Q: A lone tryptophan sits in the site on this target, a prevent-host-death family protein. How does the starting nanobody meet it and the surface around it?

Target: MTAQRPESLTEPLIPMPVLTPEALRTAVASLTPSRVPAFVQDLVEATTSAQQTQSLAPLRMFVHTWGVFVAIQRRPSRAARLRHLEDVVSAGAEDPTNAIAEIRKIHAEAEAEAGL

Starting nanobody: QVQLVESGGGLVQAGGSLRLSCAASGFTSPIQIMAWFRRAPGKEREFVAAILLRTGRLYYADSVKGRFTISRDHAKNTVSLQMNSLRPEDTAVYYCAAIELVDVAGLLAVKNEYWGQGTRVTVSA

Co-folded model of the target and the binder:
């Protein structure tokens, strides 16, 4: 570990964490602390659903969702690009199908980085 | 179950008109965008027109602007494509698409993308 790398080489801001609720919570708290309450609520809902259905599927979905979130947010340029594309779709200023395709690509790349 | 059914294709002479329809049913979440695409033989699918259902905003490919009109019938949950001043290069299978968008952890994502089976349009010289 050498923390002396130039700021222009700081993407991603953190390495991709292991896909556990604890590691993901730490990542979310580091990248976007305002999202921690939503993360905790989703975890509560996923664990409740897993208990009720006797299945790990809700927890796997939770991990998928927040793993992708971290993969996107840890790269500020990607996160900013996604926010811009969301504005394009909402405003309807341009052909939305190109924005939709790029949104899909951003999510696919994030899934690959997270190992999902 | 989700279904998109296109109709209205056929054979028409250059300079003629044709109206395509797409009926959408079976959706359990809000559709955000309805669109028309086309595929000419040996070519990739290309965008033709779209409507953003929340606002009614319309979008057209440059190649069809001024000639094609997309519209929505709220009562029938259908989207139509009026094609005027048709040219031989408009010959293609035309597909209706429906795109569901969703927020995932606060980020916009494509939930699903649905396609009809297509309707053939042939424009003869």

A: That tryptophan, W66, lies on a target helix, against A105 of the binder's CDR3. The rest of CDR3 spreads across the target's helices, CDR2 meets the target loop from A91 to D95, and CDR1 and the framework cover target T97 and I100. Numbering is sequential along each chain and follows no antibody scheme. All structures and outcomes here are computed rather than measured, with each effect drawn from comparing predicted interfaces.

Q: Each step is compared with the running best, initially the starting design. Does A105D with G106D cost us anything in binding?

A: Yes, a great deal of predicted binding is lost. Binder A105 rests against target W66 and F69 and hydrogen-bonds through its backbone to target R35, while binder G106 grazes target R35 and E86. The variant cannot be placed reliably. Two negative charges may sit poorly near aromatic rings and a glutamate, but neither substitution can be blamed alone.

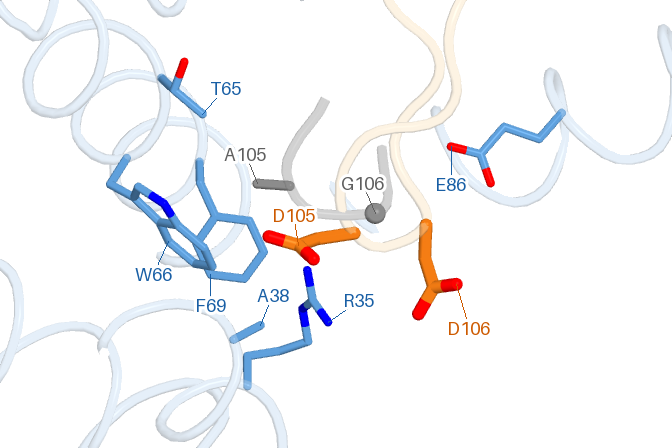
A105D and G106D laid onto the earlier pose, with old side chains gray, new ones orange, and target residues including R35, W66, F69 and E86 blue. Dashes in these pictures mark polar contacts in a single prediction; some don't hold up in repeat predictions, and the text doesn't count them.

Q: Does binding get worse or better with V110D?

A: Far worse, the prediction says. In CDR3, V110 leans on target R104, and with aspartate no dependable arrangement emerges. An acid beside arginine might look attractive, but valine probably uses the arginine's hydrocarbon stem, and binder E113 already pairs with its charge.

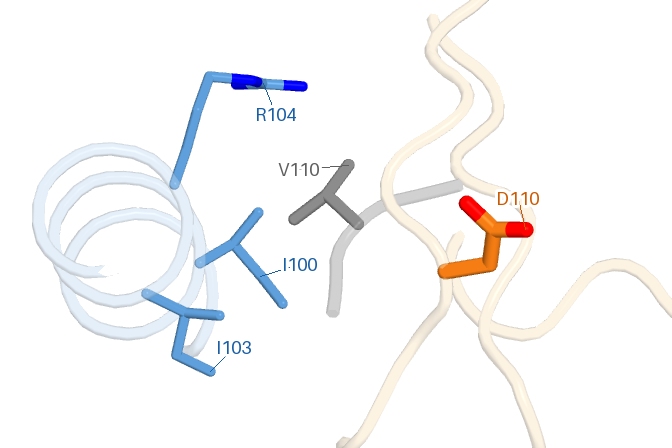
V110D laid onto the earlier pose, beside target I100, I103 and R104.

Q: Is binding gained or reduced with G106L?

A: Sharply reduced, as modelled. This CDR3 glycine only brushes target R35 and E86, yet leucine leaves the complex uncertain. The loop may need glycine's small size or backbone freedom, which would also fit the earlier variant containing G106D.

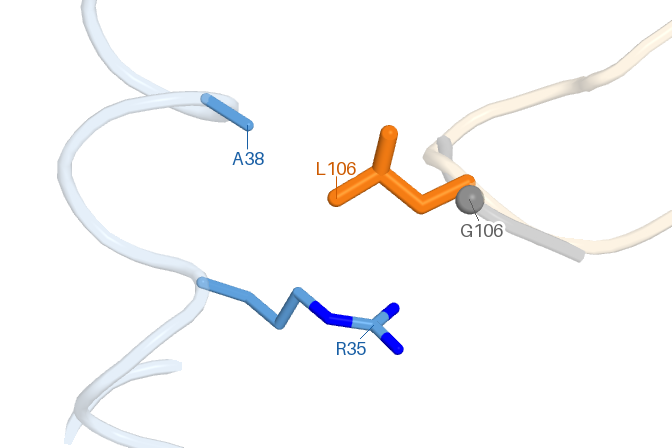
G106L with target R35 and A38.

Q: Sort T55D with A109Y into a bin: stronger binder, weaker binder, or no change.

A: A much weaker predicted binder. T55 in CDR2 has no consistent partner, whereas A109 in CDR3 sits against target H107. The variant has no trustworthy placement. Crowding by the tyrosine is plausible, though this step cannot separate the two substitutions.

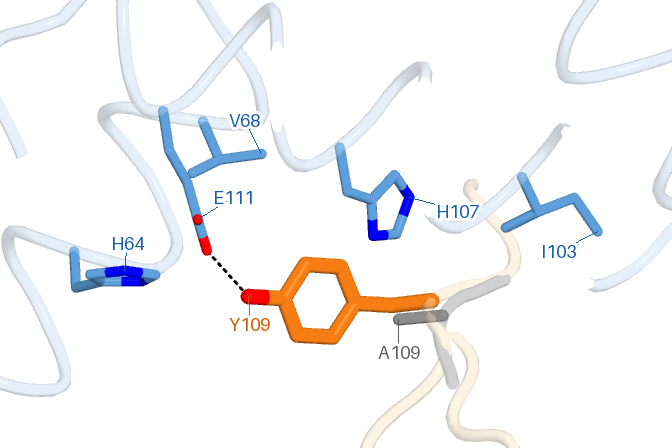
A109Y with target H64, V68, I103, H107 and E111.

Q: Does A109S weaken or strengthen binding?

A: Neither; predicted binding is about steady. Serine keeps alanine's contact with target H107, and binder V110 adds one with target I100. A small side chain seems to fit here even with a hydroxyl. The starting design remains the running best.

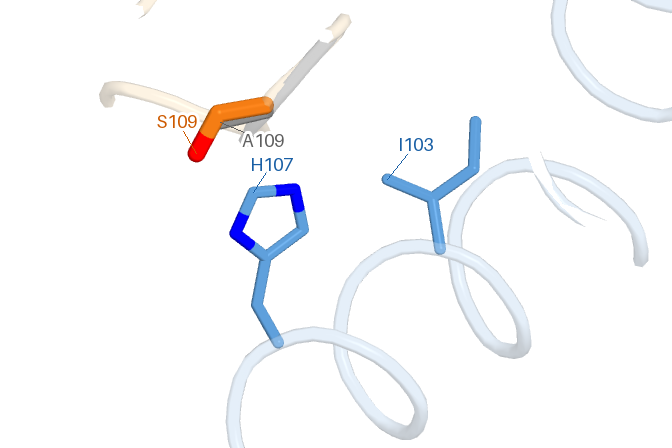
A109S with target I103 and H107.

Q: Does L101R cost us any binding?

A: Yes, the computed loss is large. L101 in CDR3 makes a nonpolar contact with target I100, and the arginine variant finds no clear seat. A charged group is probably a poor partner for that hydrophobic part of the helix.

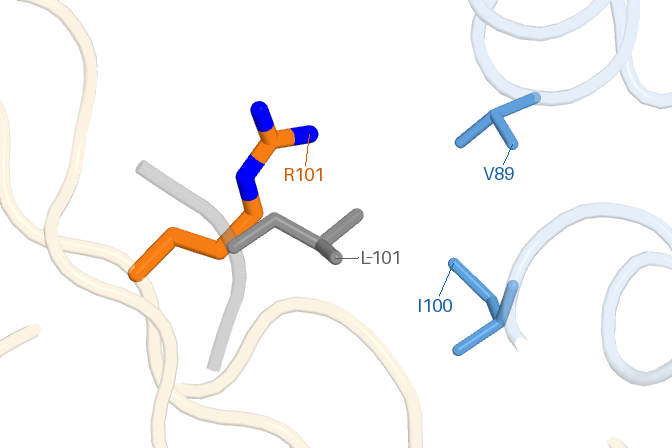
L101R laid onto the earlier pose, near target V89 and I100.

Q: Can you tell me whether binding gets worse or better with I33Y?

A: Most likely neither, going by the prediction. I33 in CDR1 touches target I100. Tyrosine keeps that contact, reaches target P96 and hydrogen-bonds to target T97, but binder F47 loses its own contact with T97. The gains and the loss may cancel, and the substitution is not carried forward.

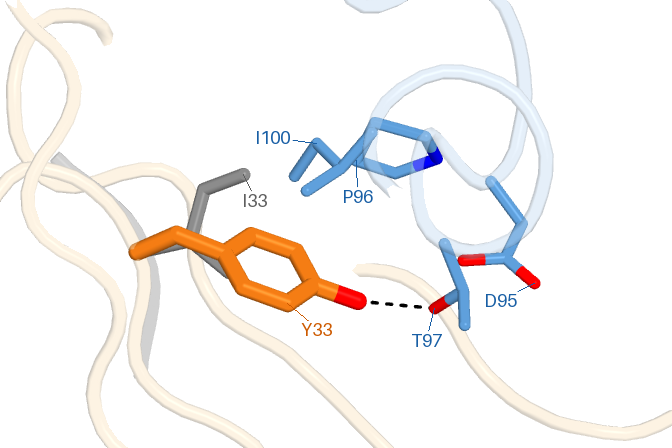
I33Y with target D95, P96, T97 and I100.

Q: Is binding gained or reduced with L108N?

A: Greatly reduced, by prediction. L108 in CDR3 nestles among target E86, V89 and I103, and its backbone hydrogen-bonds to target E86 and H107. With asparagine, the binder's position becomes uncertain. The two side chains are similar in size, so the likely trouble is a polar amide in a largely nonpolar spot.

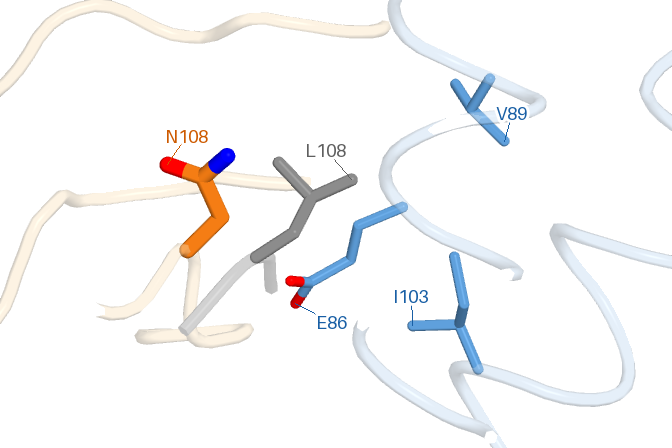
L108N with target E86, V89 and I103.

Q: Where does A109Y alone belong: stronger binder, weaker binder, or no change?

A: Weaker binder, by a wide computed margin. Alanine's contact with target H107 gives way to a complex with no settled geometry, so the tyrosine does this damage without T55D. Since serine is tolerated, bulk is the probable cause.

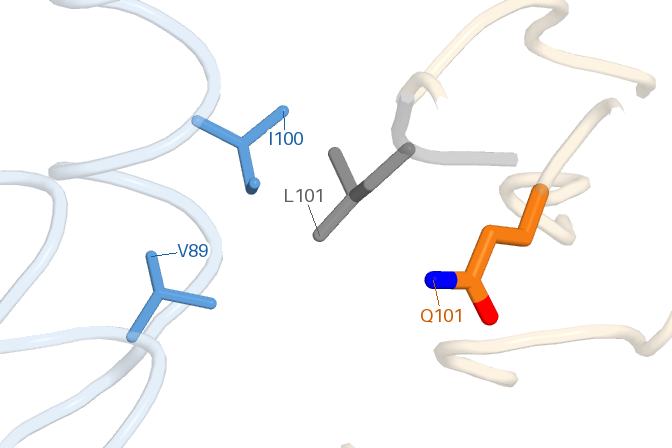
L101Q laid onto the earlier pose, near target V89 and I100.

Q: One step comes between L108N and A109Y alone in the series, with the same running best. Does that substitution, L101Q, weaken or strengthen binding?

A: It weakens predicted binding severely. Where the CDR3 leucine lies against target I100, glutamine yields no reliable complex. Glutamine is neutral, so charge alone cannot explain both this result and L101R. Together they suggest that the position needs a hydrophobic side chain.

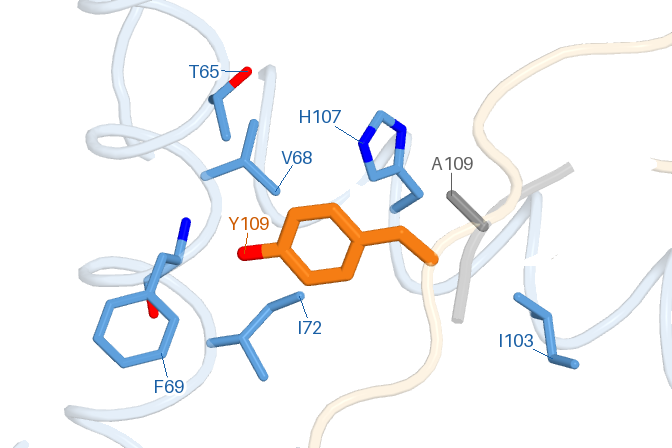
A109Y with target T65, V68, F69, I72, I103 and H107.

Q: Does L107V cost us anything in binding?

A: Yes, a heavy loss is predicted. Binder L107, in CDR3, reaches into a hydrophobic cluster formed by target F69, I72 and L82. The valine variant cannot be positioned with any certainty. Valine is also nonpolar, but it is shorter and branches closer to the backbone, so reach and shape probably matter here.

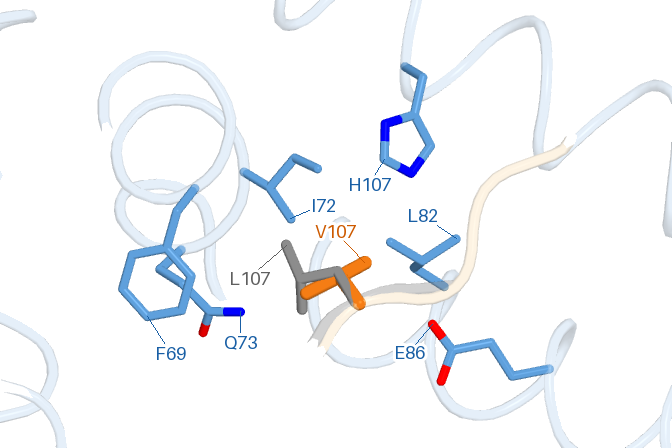
L107V with target residues including F69, I72, Q73 and L82.

Q: Does binding get worse or better with L52N?

A: Better, according to the prediction. L52 in CDR2 only skims target V89, whereas asparagine hydrogen-bonds to that residue's backbone. Carbonyls near the end of a helix often lack partners, which may be why an amide suits this spot. Elsewhere, binder V110 picks up target I100 and I103, while binder L108 lets go of I103. The L52N variant becomes the running best.

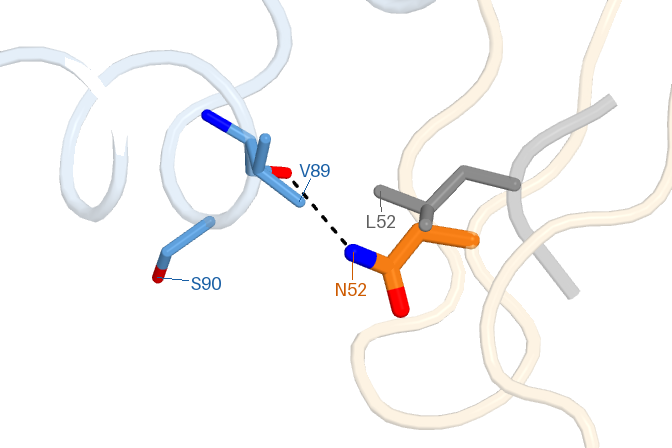
L52N with target V89 and S90.

Q: Is binding gained or reduced when P30S and D103R are added together?

A: Gained, as modelled. Neither P30 in CDR1 nor D103 in CDR3 has a lasting contact with the target. The new serine has none either, but the arginine forms a salt bridge with target E86. Binder Y59 also trades its packing against target G92 for D95, and binder V110 loses target I103. Replacing an acid with a base near a glutamate is an appealing explanation, but neither substitution appears alone, so the credit stays with the pair. Both join the running best.

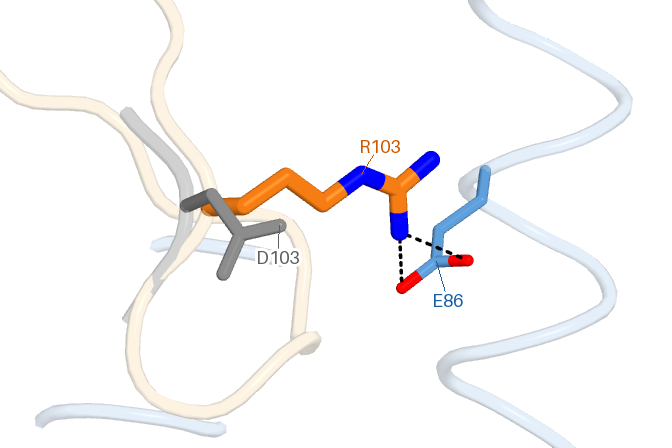
D103R with target E86.

Q: Sort I99Y into one of three bins: stronger binder, weaker binder, or no change.

A: A stronger predicted binder. I99 in CDR3 touches target I100, and tyrosine spans both T97 and I100 on that helix. The contacts of binder L101 with target I100 and binder L108 with target I103 also register again. The broad ring may cover the helix more fully and help its neighbours settle. I99Y is carried forward.

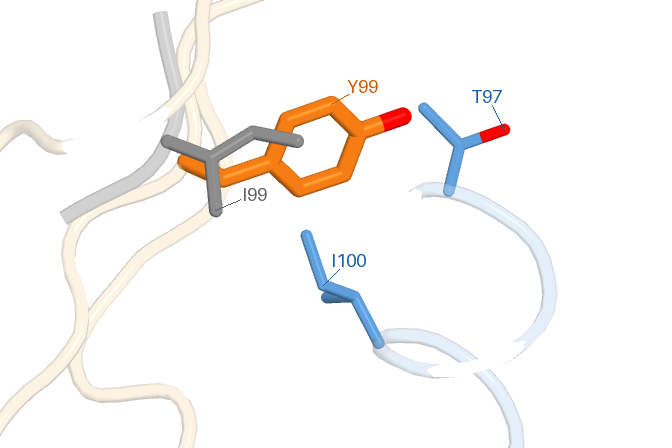
I99Y with target T97 and I100.

Q: Does Y59I weaken or strengthen binding?

A: It weakens computed binding. Y59 in CDR2 lies along target A93, E94, D95 and P96 and hydrogen-bonds to the backbone of target G92. Isoleucine touches only G92 and E94 and loses the hydrogen bond. Binder F47 shifts from target T97 to P96, and binder I33 and L101 both part from target I100. The target loop seems to suit a flat ring tipped with a hydroxyl, and the running best keeps its tyrosine.

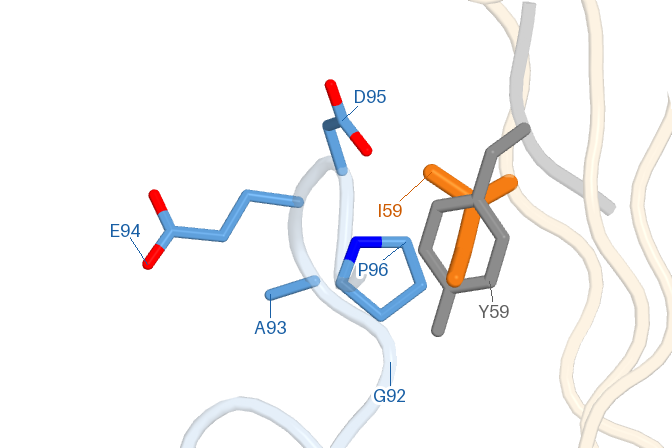
Y59I with target G92, A93, E94, D95 and P96.

Q: Does L108V cost us any binding?

A: No real cost; predicted binding holds. Valine keeps the CDR3 leucine's contacts with target E86 and I103 and its backbone hydrogen bond to target H107. It exchanges target V89 for L82 and drops the backbone bond to E86. Set beside L108N, on an earlier running best, this suggests that nonpolar character matters more than exact shape. Leucine stays.

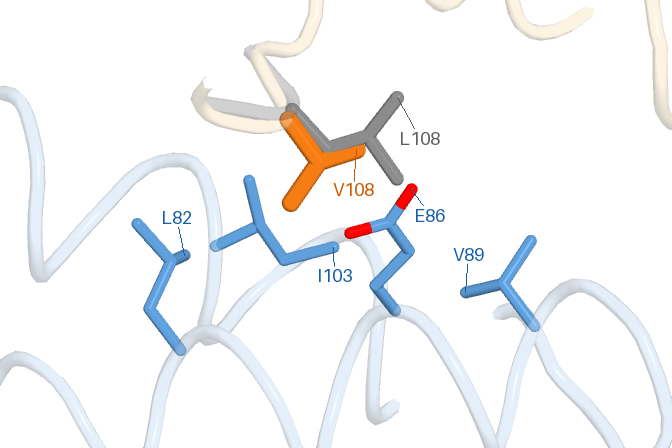
L108V with target L82, E86, V89 and I103.

Q: Does binding get worse or better with R103Y?

A: Most likely neither, as computed. Binder R103 forms a salt bridge with target E86, which tyrosine hardly reaches. The bridge therefore looks dispensable, and the contacts do not explain the earlier gain from P30S with D103R. That gain may come from removing an aspartate near E86, from P30S, or from both. Arginine stays in the running best.

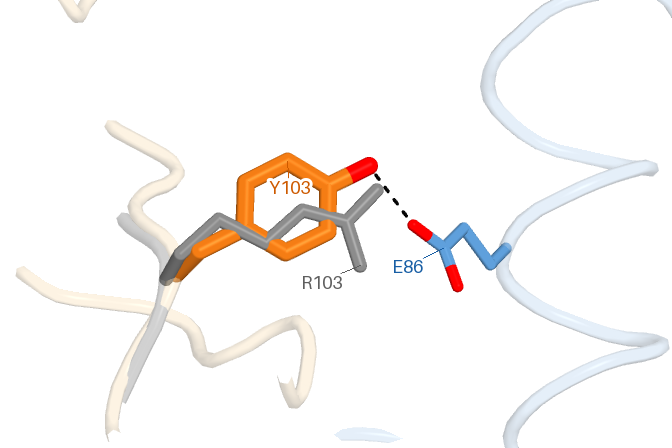
R103Y with target E86.

Q: Which design comes out best overall?

A: The one carrying P30S, L52N, I99Y and D103R. Its predicted binding is far better than that of the starting design, and its interface is modelled with confidence.

Final nanobody: QVQLVESGGGLVQAGGSLRLSCAASGFTSSIQIMAWFRRAPGKEREFVAAINLRTGRLYYADSVKGRFTISRDHAKNTVSLQMNSLRPEDTAVYYCAAYELVRVAGLLAVKNEYWGQGTRVTVSA

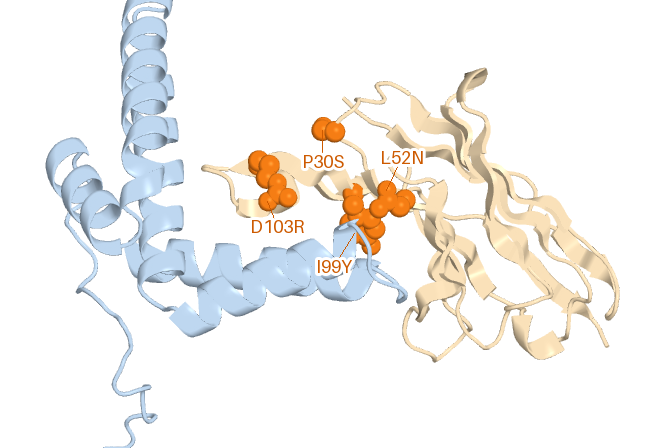
The whole final complex, with the target pale blue, the binder pale orange, and side chains that differ from the start as orange spheres.

Q: What does this target want from a binder?

A: The predictions favor a largely hydrophobic CDR3 laid across the helices. That means leucine at binder 107 for target F69, I72 and L82, leucine at binder 101 for target I100, leucine or valine at binder 108, and valine at binder 110. Tyrosine at binder 99 extends the coverage to target T97. In CDR2, they favor side chains that hydrogen-bond to the target's backbone: N52 to target V89, and Y59 to target G92.

They also favor small residues in the binder's CDR3: glycine at 106 and alanine or serine at 109, with A105 lying against target W66. There is more freedom at binder 33, which takes isoleucine or tyrosine, and at binder 103, which takes arginine or tyrosine. The binder substitutions to avoid, on these predictions, are polar or charged side chains at 101, 108 and 110, paired acids at 105 and 106, bulk at 106 or 109, a shorter side chain at 107, and loss of the tyrosine at 59.